# Reading a minibinder's interface with CymR, mutation by mutation

The target is CymR, an HTH-type transcriptional regulator from Bacteroidota, or possibly one domain of it.

Target sequence: MLSKRSQYAFKALTYLAEKYNAGPVLISEIAKKKKIPLKFLENILLQLKKEGYLDSKKGKGGGYFLIQNPKKVKIAPIIRIVNGPISMLSCVSLYFYKKCKDCDGQNCGLKEMMTEVRDASLKILEHRTLQDLIV

Starting minibinder, 76 residues: SDELKKEYEELYKELDELAESPIIKEYFGSYIESRRDEAKMMKTQDFTDEDIEAAIEDLKEQIEYIKLFKAMMDAQ

Folding the sequences together gives this model.
């Protein structure tokens, strides 16, 4: 499950990906278009810049921009940066953690099946790029 | 408001205490650093109540997420 901050981060990144060839984008434009509190967005963009996904240009015509083509920007590392470990995103992971403590649990076919679902979901995320979020 | 800033500072202090754990630093270090940056900005810049409320909501959610992560790691 992605945090609100992580959701805002991907809303901003999707917008920047759409504008990849159009030059830097002002923080105020992103905040207005995506309805994100300005200072909260500034904090998110600074984190992504420090992690090497964005750069910024000061002055007239300035703003934030993606450093790499969105087709080459993988989603999974970004999730780890803004949200945390991907294995924690699944309600299935939380459910199995609690159920394993509540039952003697080693012979659970449902646990095995739901683990396969979790692993398949993680594999999808590992192969997706920022371009894939542009519809 | 000063009341929202106080609430934010209390949550940030709780996050900072969690960050003393090496496993938390390893998996949440970038997030923790981003919140350290935000705390510095809040002391030197005007934040609206909307901005502070968004930060508080996220801190509350993320602190609970980190605590759950820590509990799961300790149980393994």
């Amino acid at each position: 499950m992605l945090s609100k901050r992580s959701q805002y981060a991907f809303k901003a990144l999707t917008y920047l990906a759409e504008k990849y060839n159009a030059g830097p984008v002002l923080i105020s434009e992103i905040a207005k278009k995506k309805k994100i509190p300005l200072k909260f967005l500034e904090n998110i963009l600074l984190q992504l810049k420090k992690e090497g996904y964005l750069d910024s240009k000061k002055g007239k015509g300035g703003g934030y921009f993606l450093i790499q083509n969105p087709k080459k920007v993988k989603i999974a590392p970004i999730i780890r940066i803004v949200n945390g470990p991907i294995s924690m995103l699944s309600c299935v992971s939380l459910y199995f953690y609690k159920k394993c403590k509540d039952c003697d649990g080693q012979n659970c076919g449902l646990k095995e099946m739901m683990t396969e679902v979790r692993d398949a979901s993680l594999k999808i995320l590992e192969h997706r790029t920022l371009q894939d979020l542009i519809v | 408001s000063d009341e929202l800033k106080k609430e934010y500072e209390e949550l940030y202090k709780e996050l900072d205490e969690l960050a003393e754990s090496p496993i938390i630093k390893e998996y949440f270090g970038s997030y923790i650093e981003s919140r350290r940056d935000e705390a510095k900005m809040m002391k030197t810049q005007d934040f609206t109540d909307e901005d502070i409320e968004a930060a508080i909501e996220d801190l509350k959610e993320q602190i609970e997420y980190i605590k759950l992560f820590k509990a799961m790691m300790d149980a393994q």

The site combines basic target residues (K4, R5, K39, K50), polar ones (N43, Q47, N83) and nonpolar surface (F40, P85, M88, L94). The binder meets it with its second and third helices and the loop between them.

All structures and binding effects here are computed rather than measured. Each mutant is made from the best design so far, the incumbent, and compared with it.

## Y65->M

Q: Binder Y65, in helix 3, rests against target M88 and hydrogen-bonds to the backbone of target P85. Can methionine take its place?

A: Predicted binding is weaker, so the starting design remains the incumbent. Methionine still touches target M88 but loses the hydrogen bond. Either that bond or the aromatic ring could be what is missed.

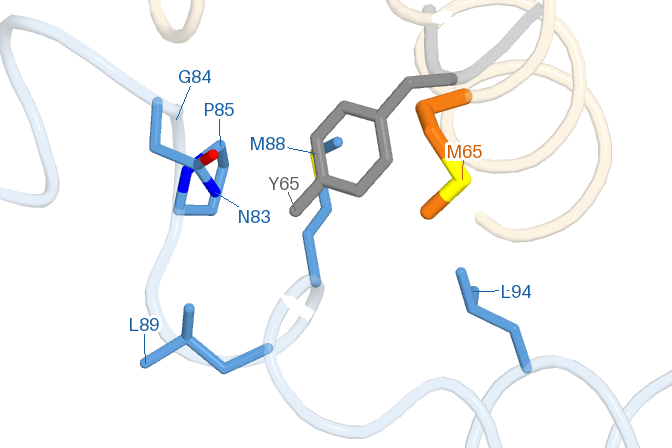
Y65->M near target P85 and M88, with the old side chain gray, the new one orange and target residues blue. These views use one predicted model apiece and draw its polar contacts as dashes; the discussion ignores those that don't recur across predictions.

## E38->T

Q: In helix 2, binder E38 lies against target N43. What does a shorter, uncharged threonine do?

A: The mutation is computed to be unfavorable and is dropped. Both the threonine and binder R35 gain hydrogen bonds to target N43, so the contacts do not explain the result. Losing the negative charge may matter, as may threonine's poor fit in helices.

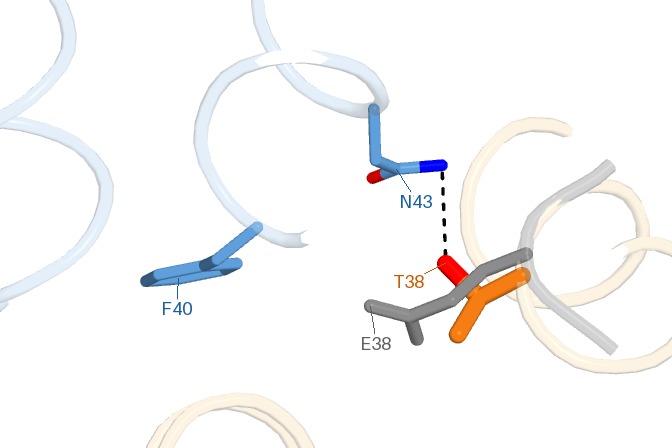
E38->T beside target F40 and N43.

## D51->Q

Q: Binder D51, in helix 3, touches target K39 and hydrogen-bonds to its backbone. How does glutamine compare?

A: Predicted affinity decreases sharply, and D51 stays. The mutant cannot be placed reliably on the target, leaving its contacts unknown. A short, charged side chain may suit this backbone better than a longer, neutral one.

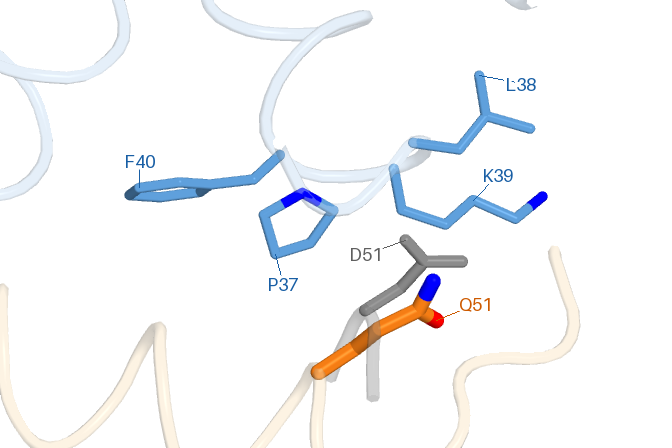
D51->Q with target L38, K39 and F40.

## Y65->F

Q: Phenylalanine is tyrosine without the hydroxyl. What happens when it replaces binder Y65, which contacts target M88 and bonds to the target backbone at P85?

A: Predicted binding is about the same, and the incumbent stands. The ring stays against target M88, while the hydrogen bond disappears, as does binder A75's contact with target Y97. Set beside methionine, this suggests that the ring matters more than the hydroxyl.

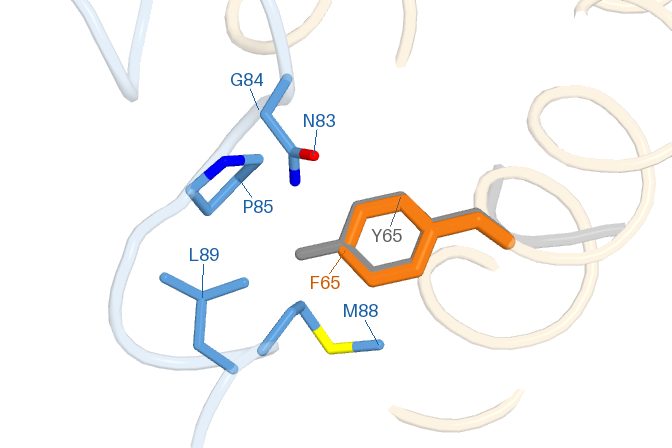
Y65->F near target P85 and M88.

## S34->A

Q: Binder S34, in helix 2, hydrogen-bonds to target R5, touches target Q47 and bonds through its own backbone to target N43. What follows from trimming it to alanine?

A: Predicted affinity increases, and this mutant becomes the incumbent. The bond to target R5 is gone, but the other contacts survive. Alanine favors helices and has no hydroxyl to strip of water, which may outweigh the lost bond.

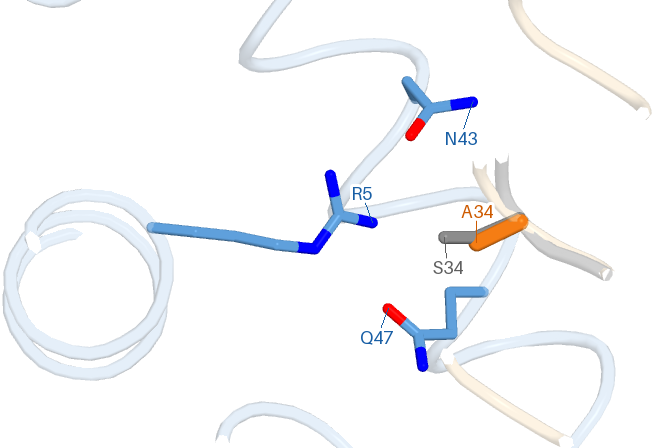
S34->A among target R5, N43 and Q47.

## A34->G

Q: Binder A34 now touches target Q47, with its backbone bonded to target N43. What if glycine removes the methyl group too?

A: Predicted binding is much weaker, so A34 is kept. The backbone bond remains, but the contact with target Q47 goes. Nearby contacts rearrange, and binder S30 loses its hydrogen bonds to target Q47 and E51. Alanine probably supplies packing and helical stiffness that glycine lacks.

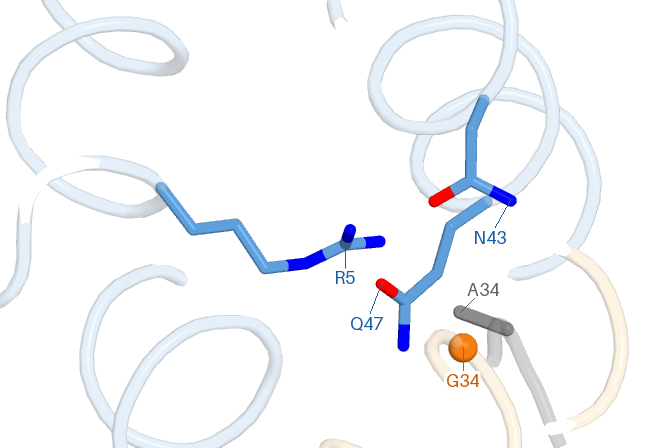
A34->G among target R5, N43 and Q47.

## D51->Y

Q: In the incumbent, binder D51 touches target K39 and hydrogen-bonds to the target backbone at L38 and K39. How does a bulky tyrosine fare?

A: It is computed to be strongly unfavorable and is discarded. Tyrosine leans on target K39 and F40 but makes no backbone bonds, and binder E61 loses its bond to the backbone of target K4. With glutamine's result, this suggests that aspartate suits the start of this target helix, where exposed backbone NH groups attract a carboxylate.

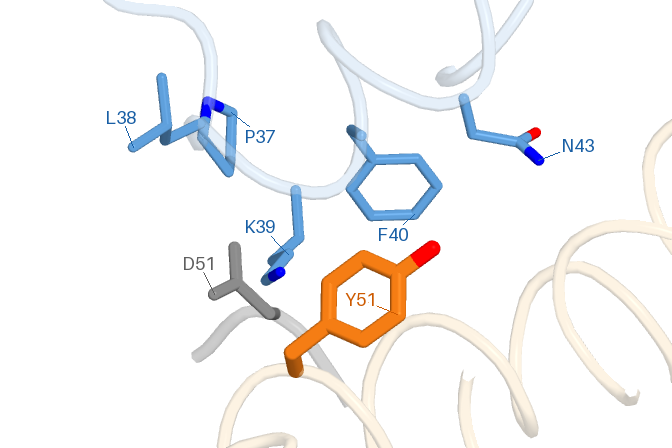
D51->Y with target L38, K39 and F40.

## E38->R

Q: Arginine reverses the charge of binder E38, which sits against target N43. How does the interface respond?

A: Predicted affinity decreases greatly, and E38 remains. No trustworthy bound arrangement emerges. Repulsion is a plausible cause, since binder R35, a helical turn away, already lies close to the like charge of target R5.

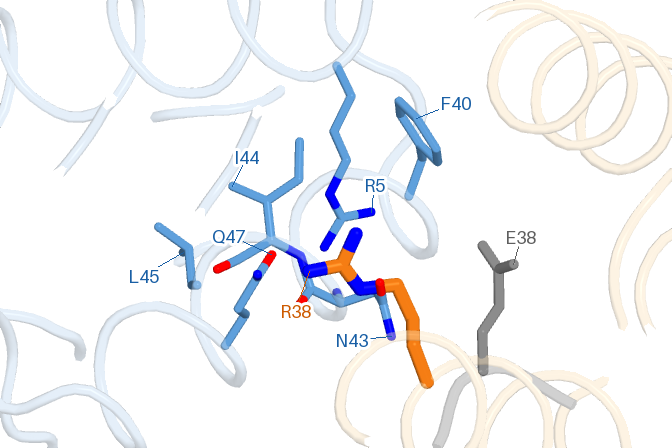
E38->R laid onto the earlier design's pose, near target R5, F40 and N43.

## D58->Q

Q: Binder D58, in helix 3, contacts target R5 and F40 and hydrogen-bonds to the backbone of that arginine. Can glutamine serve here?

A: Predicted binding is far weaker, so the incumbent keeps D58. How the mutant sits on the target is uncertain. Aspartate's short reach and negative charge may both count beside target R5.

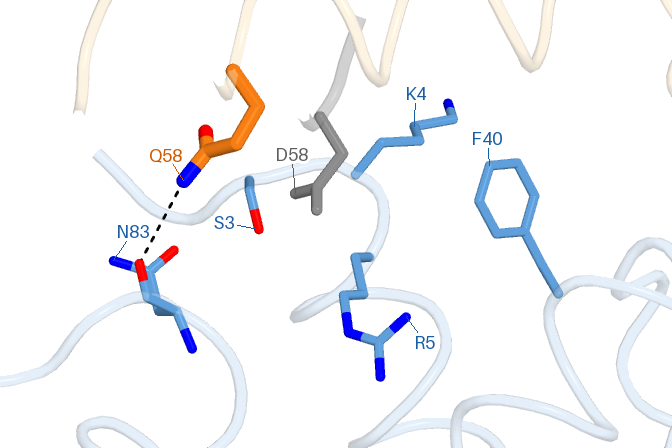
D58->Q near target K4, R5 and F40.

## Q45->E

Q: From the binder's loop, Q45 hydrogen-bonds to target K39. What is the effect of glutamate, similar in shape but negatively charged?

A: Predicted affinity is essentially unchanged, and Q45 stays. Glutamate forms a salt bridge with target K39 but also approaches the negative target E42. Attraction and repulsion may cancel.

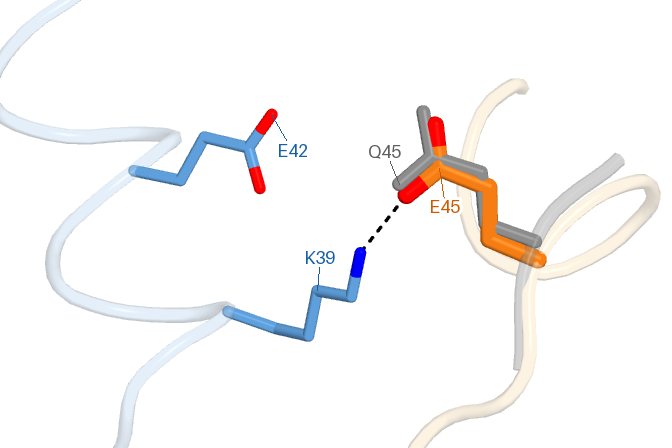
Q45->E with target K39 and E42.

## Y65->K

Q: Binder Y65 offers its ring to target M88 and its hydroxyl to the backbone of target P85. What about a flexible, charged lysine?

A: This mutation is computed to be unfavorable and is not kept. Lysine trades those contacts for hydrogen bonds to the side chain and backbone of target N83. Binder E61 and Q62 also lose their bonds to the target backbone. Again, the likely problem is the missing ring against target M88.

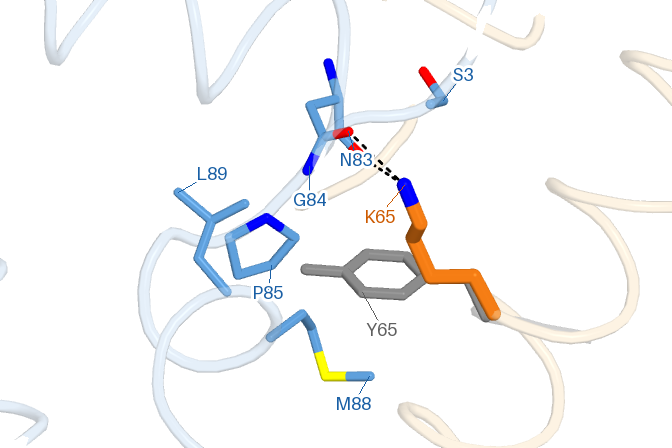
Y65->K near target N83, P85 and M88.

## F47->L

Q: Binder F47, in the loop, lies against target K39. Does leucine, also hydrophobic, fill the same role?

A: A large decrease in predicted affinity leaves F47 in place. The modelled complex is too uncertain to give contacts. A broad ring may be needed to cover the lysine's hydrocarbon stem or to hold the binder's loop in shape.

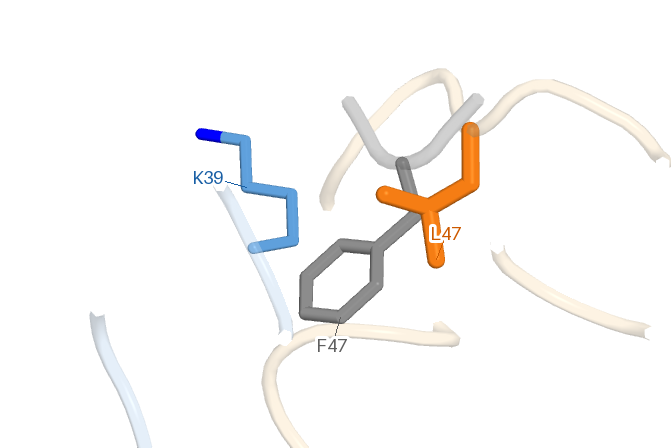
F47->L beside target K39.

## Y31->L

Q: In helix 2, binder Y31 rests on target R5. What does leucine do in its place?

A: Predicted binding is stronger, and this mutant, carrying both L31 and A34, becomes the incumbent. Leucine contacts target V82 and N83 instead of R5. Binder Y65 gains contact with target G84, while binder Q62 loses its bond to the backbone of target N83. The smaller, branched side chain probably fits this neighboring surface better.

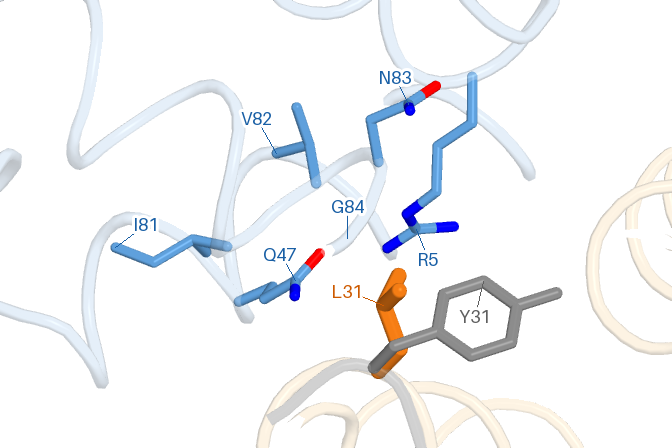
Y31->L with target R5, V82 and N83.

## F47->W

Q: Tryptophan enlarges the ring that binder F47 presents to target K39. How does this mutant compare?

A: Predicted binding holds about level, so F47 is retained. Tryptophan reaches target F40 as well as K39, and other binder residues gain contacts with target N43 and P37, without clear benefit. Given leucine's result, an aromatic side chain seems to be what this position needs.

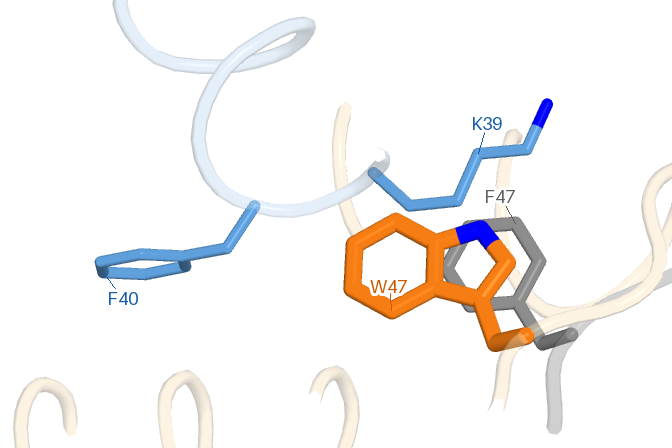
F47->W beside target K39 and F40.

## A54->M

Q: Binder A54, in helix 3, only grazes target P37 and F40. What comes of extending it to methionine?

A: There is little change in predicted affinity, and A54 stays. Methionine settles against target K4, Y8, P37 and F40. The cost of immobilizing a flexible side chain may offset the added packing.

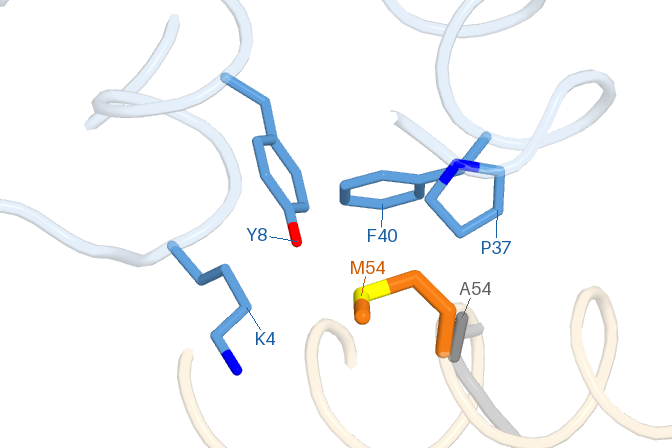
A54->M among target K4, Y8, P37 and F40.

## E38->T alongside L31 and A34

Q: In the present incumbent, binder E38 makes only glancing contact with target N43. How does threonine fare in this setting?

A: It is computed to be highly unfavorable, and E38 is kept. Threonine again hydrogen-bonds to target N43. Binder L31 gains contact with target I81, but binder F28 and D37 lose theirs with target G84 and L46, respectively. Glutamate's direct contacts do not explain its value, although all its replacements fit a role in balancing nearby positive charge.

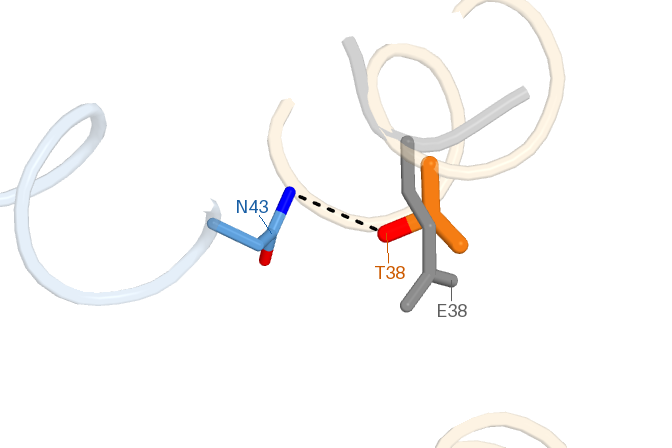
E38->T beside target N43.

## L68->Q

Q: Binder L68, in helix 3, nestles against the nonpolar target residues M88 and L94. What does a polar glutamine change?

A: The mutation is computed to be roughly neutral, and the incumbent stands. Glutamine only brushes those residues, which suggests that leucine's packing here contributes little.

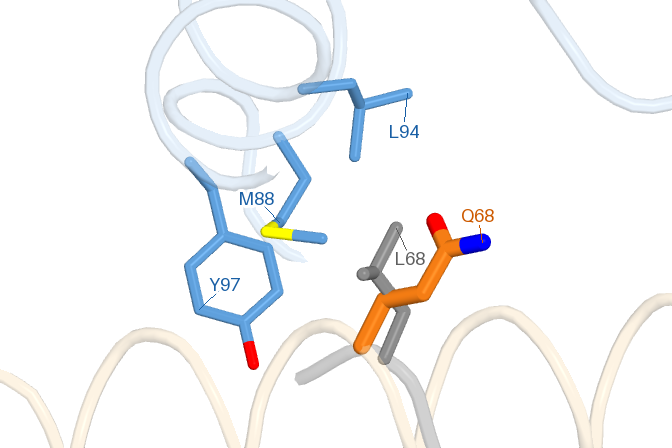
L68->Q near target M88, L94 and Y97.

## What this target wants from a binder

The best design carries S34->A and Y31->L. Its predicted binding is much stronger than the starting design's, and its interface is modelled with confidence.

Final sequence: SDELKKEYEELYKELDELAESPIIKEYFGSLIEARRDEAKMMKTQDFTDEDIEAAIEDLKEQIEYIKLFKAMMDAQ

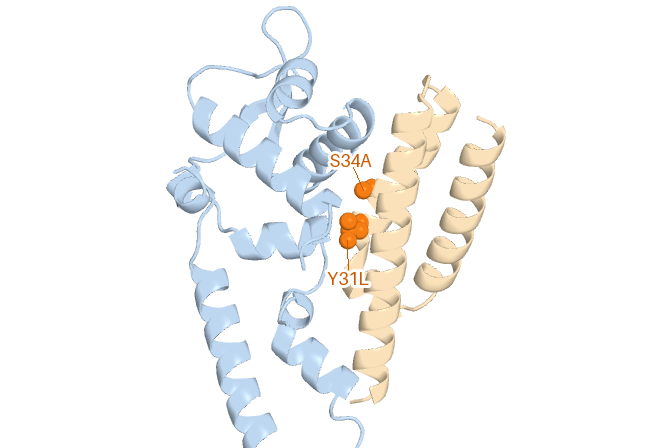
The whole final complex, with the target pale blue, the binder pale orange and the side chains from Y31->L and S34->A as orange spheres.

In binder helix 2, the predictions favor leucine at 31, against target V82 and N83, and alanine at 34, against target Q47. They also favor acidic binder residues at this basic site: D51 by target K39, D58 in a salt bridge with target R5, and E38 despite its slight direct contact. Aromatic rings are preferred at binder position 47, against target K39, and at 65, against target M88. Binder positions 45, 54 and 68 each tolerate the one alternative tried.

The predictions argue against glycine at binder position 34, threonine or arginine at 38, longer neutral side chains at 51 or 58, and loss of the ring at 47 or 65. They favor preserving shape, charge and helix stability over simply adding hydrogen bonds or contacts.